# Tuning an antibody Fv against thioredoxin

The target is thioredoxin from Betaproteobacteria.

Target sequence: MDSPPLHLICLCAAWCGTCRDYAAVMDALRAEFPALRFSWVDVEDQADLVDPVDINDFPTLLITRDGQPVFFGILRPQADALRRLIQSQLADMPAPLTDADAVGLAQRLRDLL

Starting antibody Fv: VH: QVQLLESGAELARPGASVKLSCKASGYTFTDYEMQWVRQRPGQGLEWIGAIDPKRGKTRYSQKFKGKATLTADTSSSTASMQLSSLASEDSAVYYCARVDGARRYWGQGTSVTVSS VL: DIQMTQSPSSLSASLGGKVTITCKANQDIYYKLAWYQHKPGKGPRLLIYYADNLASGISSRFSGSGSGRDYSFSISNLEPEDAATYYCLQDSIKSVTFGGGTKLEIK

Predicted complex (target, then binder):
């Protein structure tokens, strides 16, 4: 069995202008990496799942492998930046994060997604 | 074509309130955040706040909390700002701006003059 | 609210020259900084977005750079129409903040 697929989860709000630019980047990468899952979480629609986490700004990207967080952070809305992150995650297969906010968020979102 | 039609100039006395409006056309009003900015004579630009017209949710600069109240009427595609307890330092040109990604589309501004 | 310190507040330069303006935030604003040109009687005009992206229709004489808390903006080969006031703007979940502005005069 090879490594499980990555799930890229973008945390955003509909009113956030940067989130609109990020959506276009995600669509482009979805076509380029069809084996990966891409999800959008509106933080106001899912406030009870997201509010426990102190989000510094939007958009914020959570990447999970087999339900475990492997990246949690802010990345500029640029296709090359996201592509490089995806490729690094696939090649390096880093250990899951231990940050309690990332772990808890990944667990809560698992039931929704 | 995106257009933001701002209300006309206002003359007010200290302590009064005024309501400025910004009527949007040429796009889907509820899909974009509307922001408000002012410029006092001889001063720089100051951000006042923003409204999500779809949900009615607002964010304000700390300086303008209690001074400005933002609303949006989706049936008329109109964003409004009420300024309360006006003082001479509130004399300025007030702009609305539609936010689309990194870009803002600006109105031409509404002059507010507060005189004793 | 995030504080933006823009320097200098004014400057004067010759045609054909180059100027540089800086903005410093009191916390990380990542990449979410824009540069605007503002002339009397007109709305602000976007020049640079996301720190270093040239806006559509804007001359490549304008450029931006920076990350984290520290950002710079430059105009090369100055032209008479560059006389204006320039502002940085940060736009985040917490707040939106303009820098204090830089008035550029062309000699």
């Amino acid at each position: 069995m090879d490594s499980p697929p990555l799930h890229l989860i973008c945390l955003c709000a509909a009113w956030c202008g940067t989130c609109r630019d990020y959506a276009a980047v995600m669509d482009a990468l979805r076509a380029e990496f069809p084996a990966l899952r891409f999800s959008w979480v509106d933080v106001e629609d899912q406030a009870d799942l997201v509010d426990p986490v102190d989000i510094n700004d939007f958009p914020t990207l959570l990447i999970t492998r087999d339900g475990q967080p492997v990246f949690f952070g802010i990345l500029r809305p640029q296709a090359d930046a996201l592509r490089r992150l995806i490729q690094s995650q696939l090649a390096d297969m880093p250990a899951p994060l231990t940050d309690a906010d990332a772990v808890g968020l990944a667990q809560r979102l698992r039931d929704l997604l | 074509q995106v257009q933001l039609l701002e209300s006309g100039a206002e003359l007010a006395r200290p302590g009064a309130s005024v309501k400025l409006s910004c009527k949007a056309s040429g796009y889907t009003f509820t899909d974009y955040e509307m922001q408000w900015v002012r410029q006092r004579p001889g001063q720089g630009l100051e951000w006042i706040g923003a409204i999500d017209p779809k949900r009615g949710k607002t964010r304000y600069s700390q300086k303008f909390k209690g001074k400005a109240t933002l609303t949006a009427d989706t049936s008329s595609s109109t964003a409004s700002m009420q300024l309360s307890s006006l003082a001479s330092e509130d004399s300025a040109v007030y702009y609305c701006a539609r936010v689309d990604g990194a870009r803002r589309y600006w109105g031409q501004g509404t002059s507010v003059t507060v005189s004793s | 609210d995030i504080q933006m310190t823009q320097s200098p507040s004014s400057l004067s330069a010759s045609l054909g020259g180059k100027v540089t303006i800086t903005c410093k935030a009191n916390q990380d604003i990542y990449y979410k900084l824009a540069w605007y040109q503002h002339k009397p009687g007109k709305g602000p005009r976007l020049l640079i977005y996301y720190a270093d992206n040239l806006a559509s229709g804007i001359s490549s004489r304008f450029s931006g750079s920076g990350s984290g808390r520290d950002y710079s903006f430059s105009i090369s080969n100055l032209e008479p129409e560059d006389a204006a006031t320039y502002y940085c703007l940060q736009d985040s979940i917490k707040s939106v903040t303009f820098g204090g502005g830089t008035k550029l005069e062309i000699k």

Every structure and binding outcome here is a prediction, with no experimental measurement behind it.

## 1. L:Ser92→Tyr

L:Ser92→Tyr puts an aromatic ring in CDR-L3, where the serine only grazes the target's Asp57. (H: and L: mark the antibody's heavy and light chains, target residues have no prefix, and each chain is numbered sequentially.)

The predicted effect on binding, judged against the starting design, is a large reduction. The mutant cannot be placed on the target with any confidence, so its contacts are unknown. A rigid ring may simply fit poorly here. The serine stays.

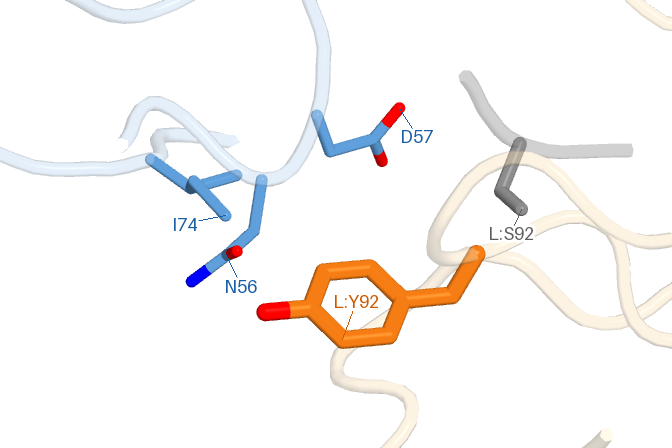
L:Ser92→Tyr, with the old side chain in gray, the new one in orange, and target residues Asn56, Asp57 and Ile74 in blue. Each close-up shows one of several predicted models, with close polar atoms joined by dashes; the text counts only contacts that most of the models share.

## 2. H:Arg59→Thr

H:Arg59, in CDR-H2, lightly brushes Trp15. This swap trades it for a short, uncharged threonine.

For this mutant, modelled association with the target is disfavored relative to the start. Threonine makes no lasting contact, and H:Glu33 stops resting against Trp15. The arginine may help organize the side chains around that tryptophan, and it is retained.

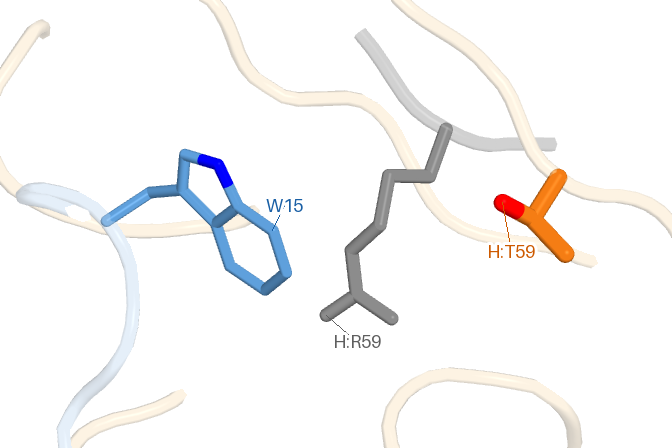
H:Arg59→Thr, shown with the target's Trp15.

## 3. L:Asp91→His

L:Asp91→His removes a negative charge from CDR-L3, at a position in marginal contact with Asp57.

With the swap in place, the antibody is predicted to bind about as before. Histidine just reaches Thr18, and L:Lys94 settles against Asn56, but these additions seem to count for little. The starting design remains the best design so far.

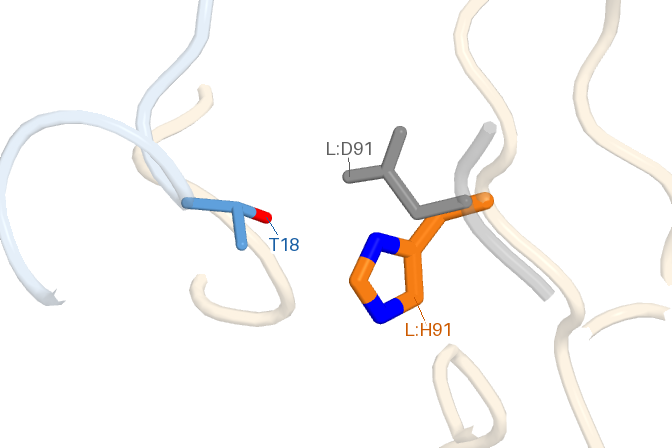
L:Asp91→His, shown with the target's Thr18.

## 4. L:Tyr31→Lys

In CDR-L1, L:Tyr31 lies against Thr18, Arg76 and Pro77. This mutant replaces its ring with a flexible, positive lysine.

Following the swap, the modelled complex is less stable. Lysine touches Arg76 and Gln78, bringing its charge close to the arginine's, and that repulsion is a likely cost. Other contacts shift too: L:Lys32 trades its packing against Asp57 for Pro77, and H:Arg55 loses its salt bridge to Glu44. The swap is dropped.

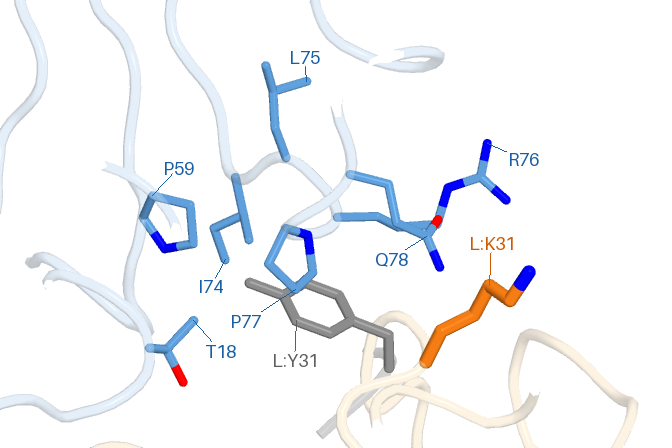
L:Tyr31→Lys, with target residues including Thr18, Arg76, Pro77 and Gln78.

## 5. L:Tyr30→Val

Next door, L:Tyr30 leans on the hydrophobic Ile74. Here it becomes a smaller, nonpolar valine.

For this variant, the predicted strength of binding holds about steady. Valine still reaches Ile74, which suggests that the contact does not need a whole ring. New interactions appear elsewhere, including a salt bridge from L:Lys94 to Asp54, but bring no clear net gain. Tyrosine is kept.

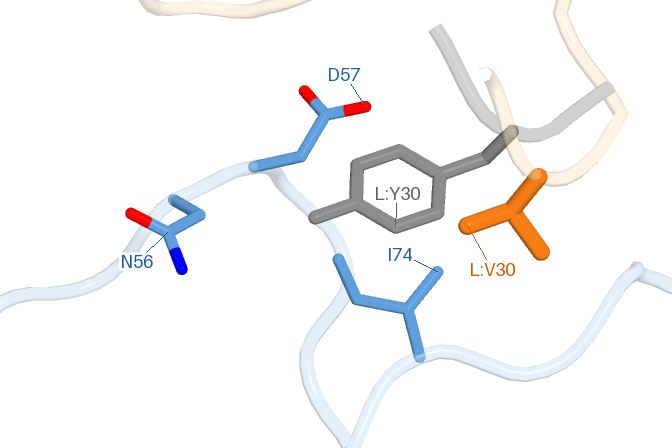
L:Tyr30→Val, shown with the target's Asn56, Asp57 and Ile74.

## 6. L:Ile93→Ser

L:Ile93, in CDR-L3, nestles against the loop of Asn56, Asp57 and Phe58, and its backbone hydrogen-bonds to Asp57. The swap to serine makes it small and polar.

The prediction is that this leaves binding essentially unchanged. Serine keeps the backbone bond, touches Trp15, Asp57 and Phe58, and adds its own hydrogen bond to Asp57. That polar contact may make up for the lost bulk. The swap is not carried forward.

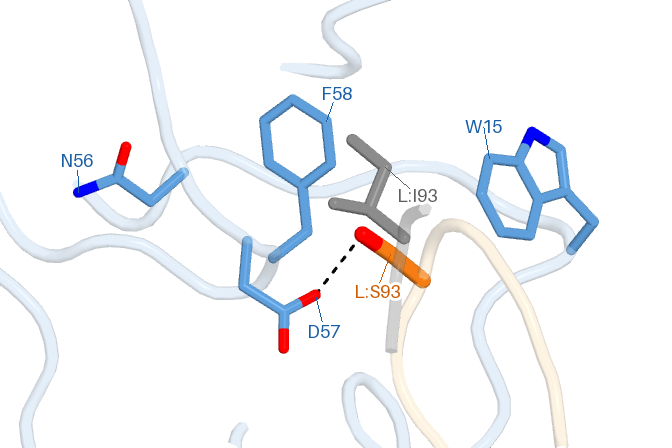
L:Ile93→Ser, shown with the target's Trp15, Asn56, Asp57 and Phe58.

## 7. H:Val99→Glu

H:Val99 sits in CDR-H3 without any consistent hold on the target. Glutamate lengthens the side chain and adds a negative charge.

The computed effect on binding, judged against the start, is an improvement. H:Glu99 forms a salt bridge with Arg20 and a hydrogen bond to the backbone of Gly17, while L:Ile93 picks up Ile55. The carboxylate probably helps by reaching polar partners on this helix that valine cannot use. This mutant becomes the best design so far.

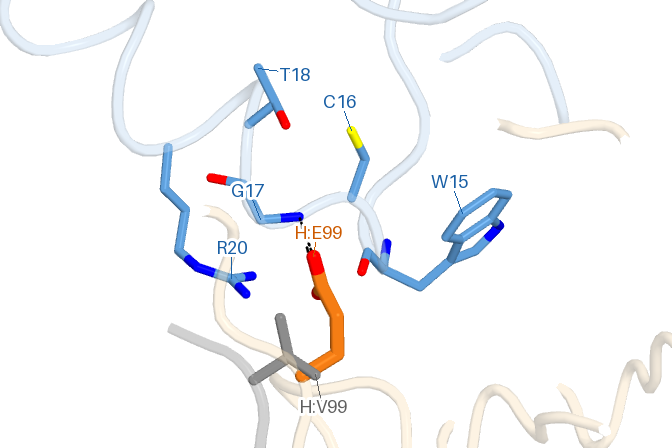
H:Val99→Glu, with target residues including Gly17, Thr18 and Arg20.

## 8. H:Ala102→Gly and L:Asp91→His

Two swaps arrive together. H:Ala102→Gly trims a CDR-H3 residue that now only skims Asp21, and L:Asp91→His again replaces the aspartate at the edge of Asp57.

For the double mutant, predicted association is favored over the best design so far. Glycine has no regular partner and histidine just grazes Thr18, but H:Arg103 gains a salt bridge to Asp21. Meanwhile, H:Glu99 loses its bond to Gly17 and L:Ile93 leaves Ile55.

Glycine's flexibility may let the loop present its arginine better. However, although the histidine was neutral in an earlier background, the glycine is never tested alone, so the credit belongs to the pair. Both are carried forward.

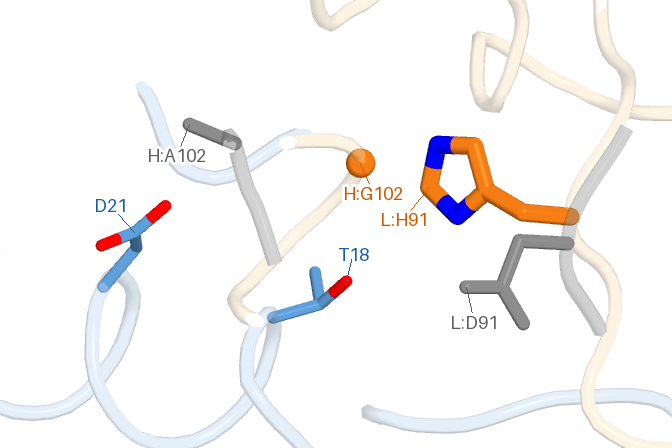
H:Ala102→Gly and L:Asp91→His, shown with the target's Thr18 and Asp21.

## 9. L:Tyr31→Asn

L:Tyr31 still covers Thr18, Arg76 and Pro77. This time it becomes a compact, neutral asparagine.

With this swap, the antibody is expected to bind more readily. Asparagine touches only Arg76, while L:Lys32 reaches Pro77 and H:Glu99 recovers its bond to Gly17. Several interactions disappear: the salt bridges from L:Asp52 to Arg76 and from H:Arg55 to Glu44, and the backbone hydrogen bond from L:Tyr50 to Arg76.

The contacts alone do not explain the gain. Perhaps a small, uncharged residue lets its neighbors settle better. This is now the best design so far.

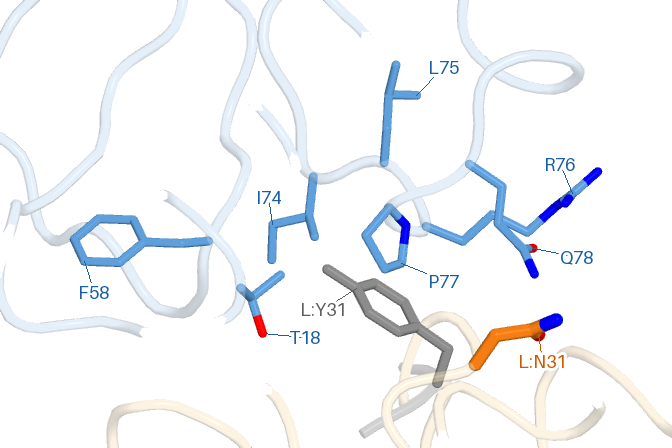
L:Tyr31→Asn, with target residues including Thr18, Arg76 and Pro77.

## 10. L:Asn31→Glu

L:Asn31→Glu places a longer, negative side chain where asparagine rests against the positive Arg76.

Following the swap, the complex is predicted to be less stable. Glutamate touches Arg76 without forming a salt bridge, and L:Lys32 slips off Pro77. An opposite charge nearby does not guarantee a pairing. Taken with the tyrosine and lysine results, this suggests that the position prefers something short and neutral. Asparagine stays.

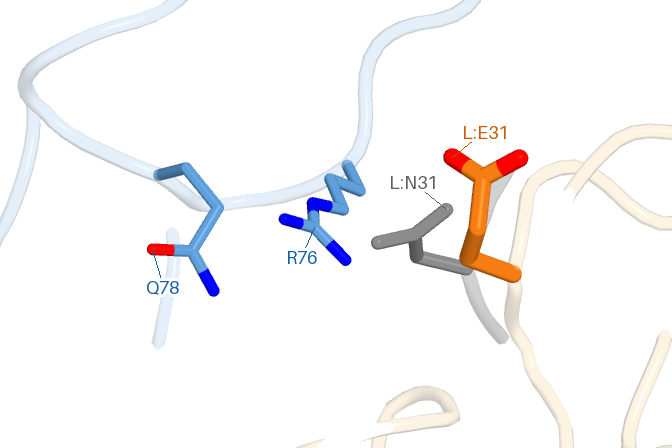
L:Asn31→Glu, shown with the target's Arg76 and Gln78.

## 11. H:Arg103→Gln

H:Arg103, in CDR-H3, forms a salt bridge with Asp21. Glutamine keeps the position polar but removes its charge.

For this variant, the computed strength of binding shrinks. Glutamine finds no stable partner on the target, and L:Lys32 again loses Pro77. Engaging Asp21 from here probably takes both the reach and the charge of arginine, which is retained.

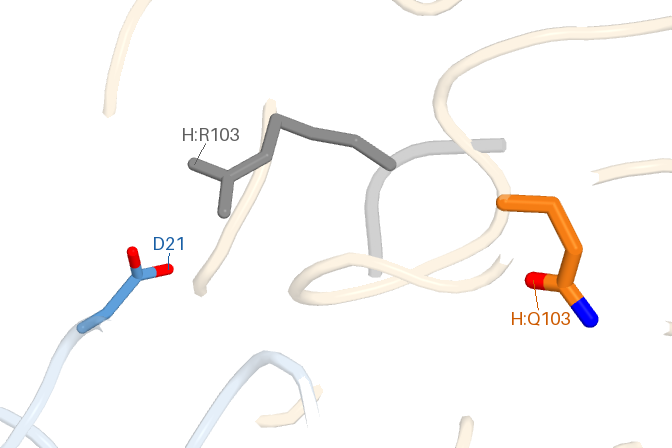
H:Arg103→Gln, shown with the target's Asp21.

## 12. H:Asp100→Leu

In the best design so far, the CDR-H3 residue paired with Arg20 is H:Asp100. This swap replaces it with a hydrophobic leucine.

The expectation is that H:Asp100→Leu weakens binding. Leucine makes no sustained contact. H:Glu99 takes over the salt bridge to Arg20, and hydrogen bonds appear between the backbones of H:Glu33 and Trp15 and from L:Asn31 to Gln78. These apparently fail to make up for losing an acid beside Arg20, and the swap is discarded.

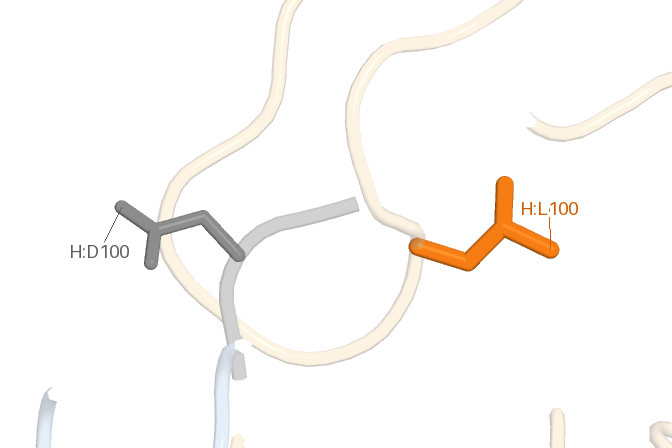
H:Asp100→Leu, with the old binder laid onto the new pose and no target residue close enough to draw.

## 13. H:Glu33→Met

H:Glu33, in CDR-H1, lies against Trp15. Methionine offers similar length without the charge.

The predicted effect, judged against the best design so far, is neutral. Methionine sits against Trp15 too, suggesting that this contact depends more on shape than on charge. H:Arg55 regains its bridge to Glu44 and L:Lys94 hydrogen-bonds to Asn56, with no evident payoff. Glutamate stays.

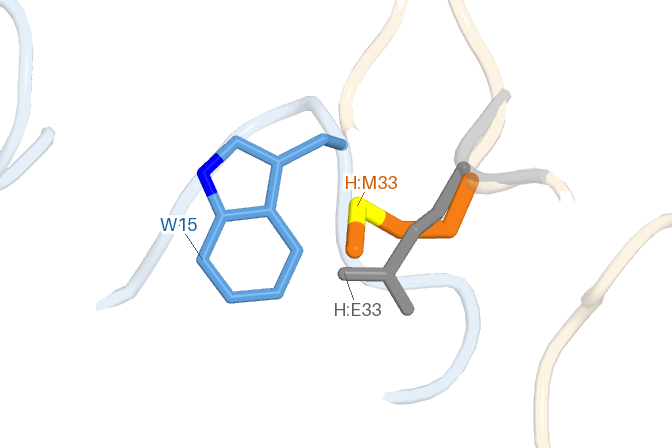
H:Glu33→Met, shown with the target's Trp15.

## 14. L:Ser92→Arg

L:Ser92 still makes only glancing contact with Asp57. This mutant gives the position a long, positive arginine.

Its modelled association with the target is on par with the best design so far. Arginine lies along Asp57 and forms a salt bridge with it. L:Asn31 also bonds to Gln78, while L:Lys32 loses Pro77.

The new bridge may add little because L:Lys32 already pairs with Asp57. Arginine's tolerance also hints that tyrosine's problem here was shape more than size, though the backgrounds differ. Serine is kept.

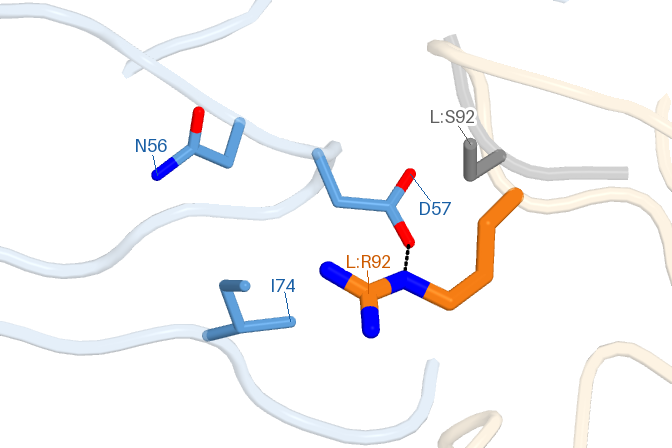
L:Ser92→Arg, shown with the target's Asn56, Asp57 and Ile74.

## 15. L:Tyr30→Asn

L:Tyr30 now rests on both Ile74 and Arg76. The swap substitutes a small, polar asparagine.

With this change, the antibody is predicted to bind less readily. Asparagine keeps Ile74 but loses Arg76, while H:Arg55 regains its bridge to Glu44. Since valine was tolerated in the starting design, the likely trouble is a polar amide facing a hydrophobic side chain. Tyrosine stays.

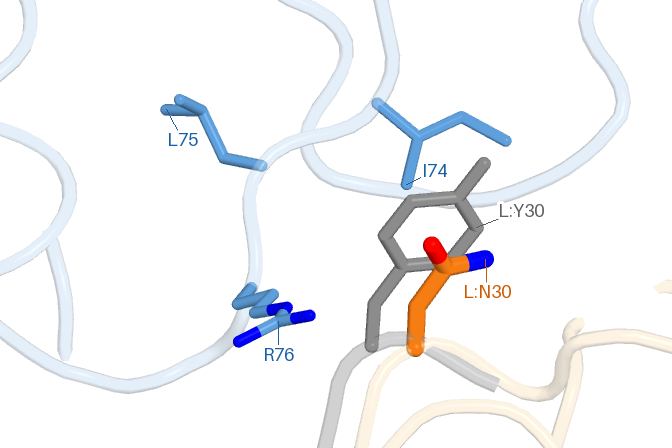
L:Tyr30→Asn, shown with the target's Ile74, Leu75 and Arg76.

## What this target wants

The best design overall carries H:Val99→Glu, H:Ala102→Gly, L:Tyr31→Asn and L:Asp91→His. It is predicted to bind far better than the start, with a confidently modelled interface.

Final sequence: VH: QVQLLESGAELARPGASVKLSCKASGYTFTDYEMQWVRQRPGQGLEWIGAIDPKRGKTRYSQKFKGKATLTADTSSSTASMQLSSLASEDSAVYYCAREDGGRRYWGQGTSVTVSS VL: DIQMTQSPSSLSASLGGKVTITCKANQDIYNKLAWYQHKPGKGPRLLIYYADNLASGISSRFSGSGSGRDYSFSISNLEPEDAATYYCLQHSIKSVTFGGGTKLEIK

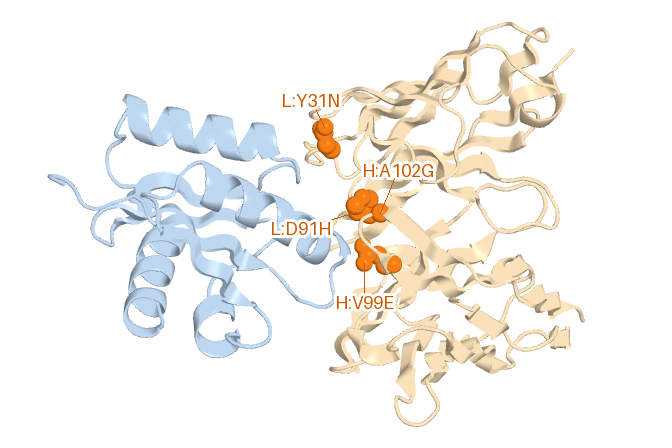
The whole final complex, with the target in pale blue, the binder in pale orange, and side chains that differ from the start as orange spheres.

The predictions favor a CDR-H3 that complements the charges of the target helix running from Gly17 to Asp21. Acids at H:99 and H:100 engage the Gly17 backbone and Arg20, and arginine at H:103 pairs with Asp21. Glycine at H:102 and histidine at L:91 are supported as a pair. Elsewhere on the heavy chain, H:Glu33 and H:Asp52 cover Trp15, with methionine an acceptable substitute at H:33, while H:Arg55 and H:Lys57 meet the acidic Asp45 and Glu44.

On the light chain, the models favor nonpolar surface at L:30 against Ile74 and a short, neutral residue at L:31 beside Arg76. L:Lys32 pairs with Asp57, and L:Tyr50 hydrogen-bonds to Thr18 and Asp21, though neither is tested by a swap. L:93 holds Asp57 through its backbone and accepts either isoleucine or serine.

The predictions argue against tyrosine at L:92, either charge at L:31, asparagine at L:30, threonine at H:59, and removing the charge at H:100 or H:103. They also favor judging a swap by the whole interface, since a new salt bridge can bring no gain and a side chain that touches less can fare better.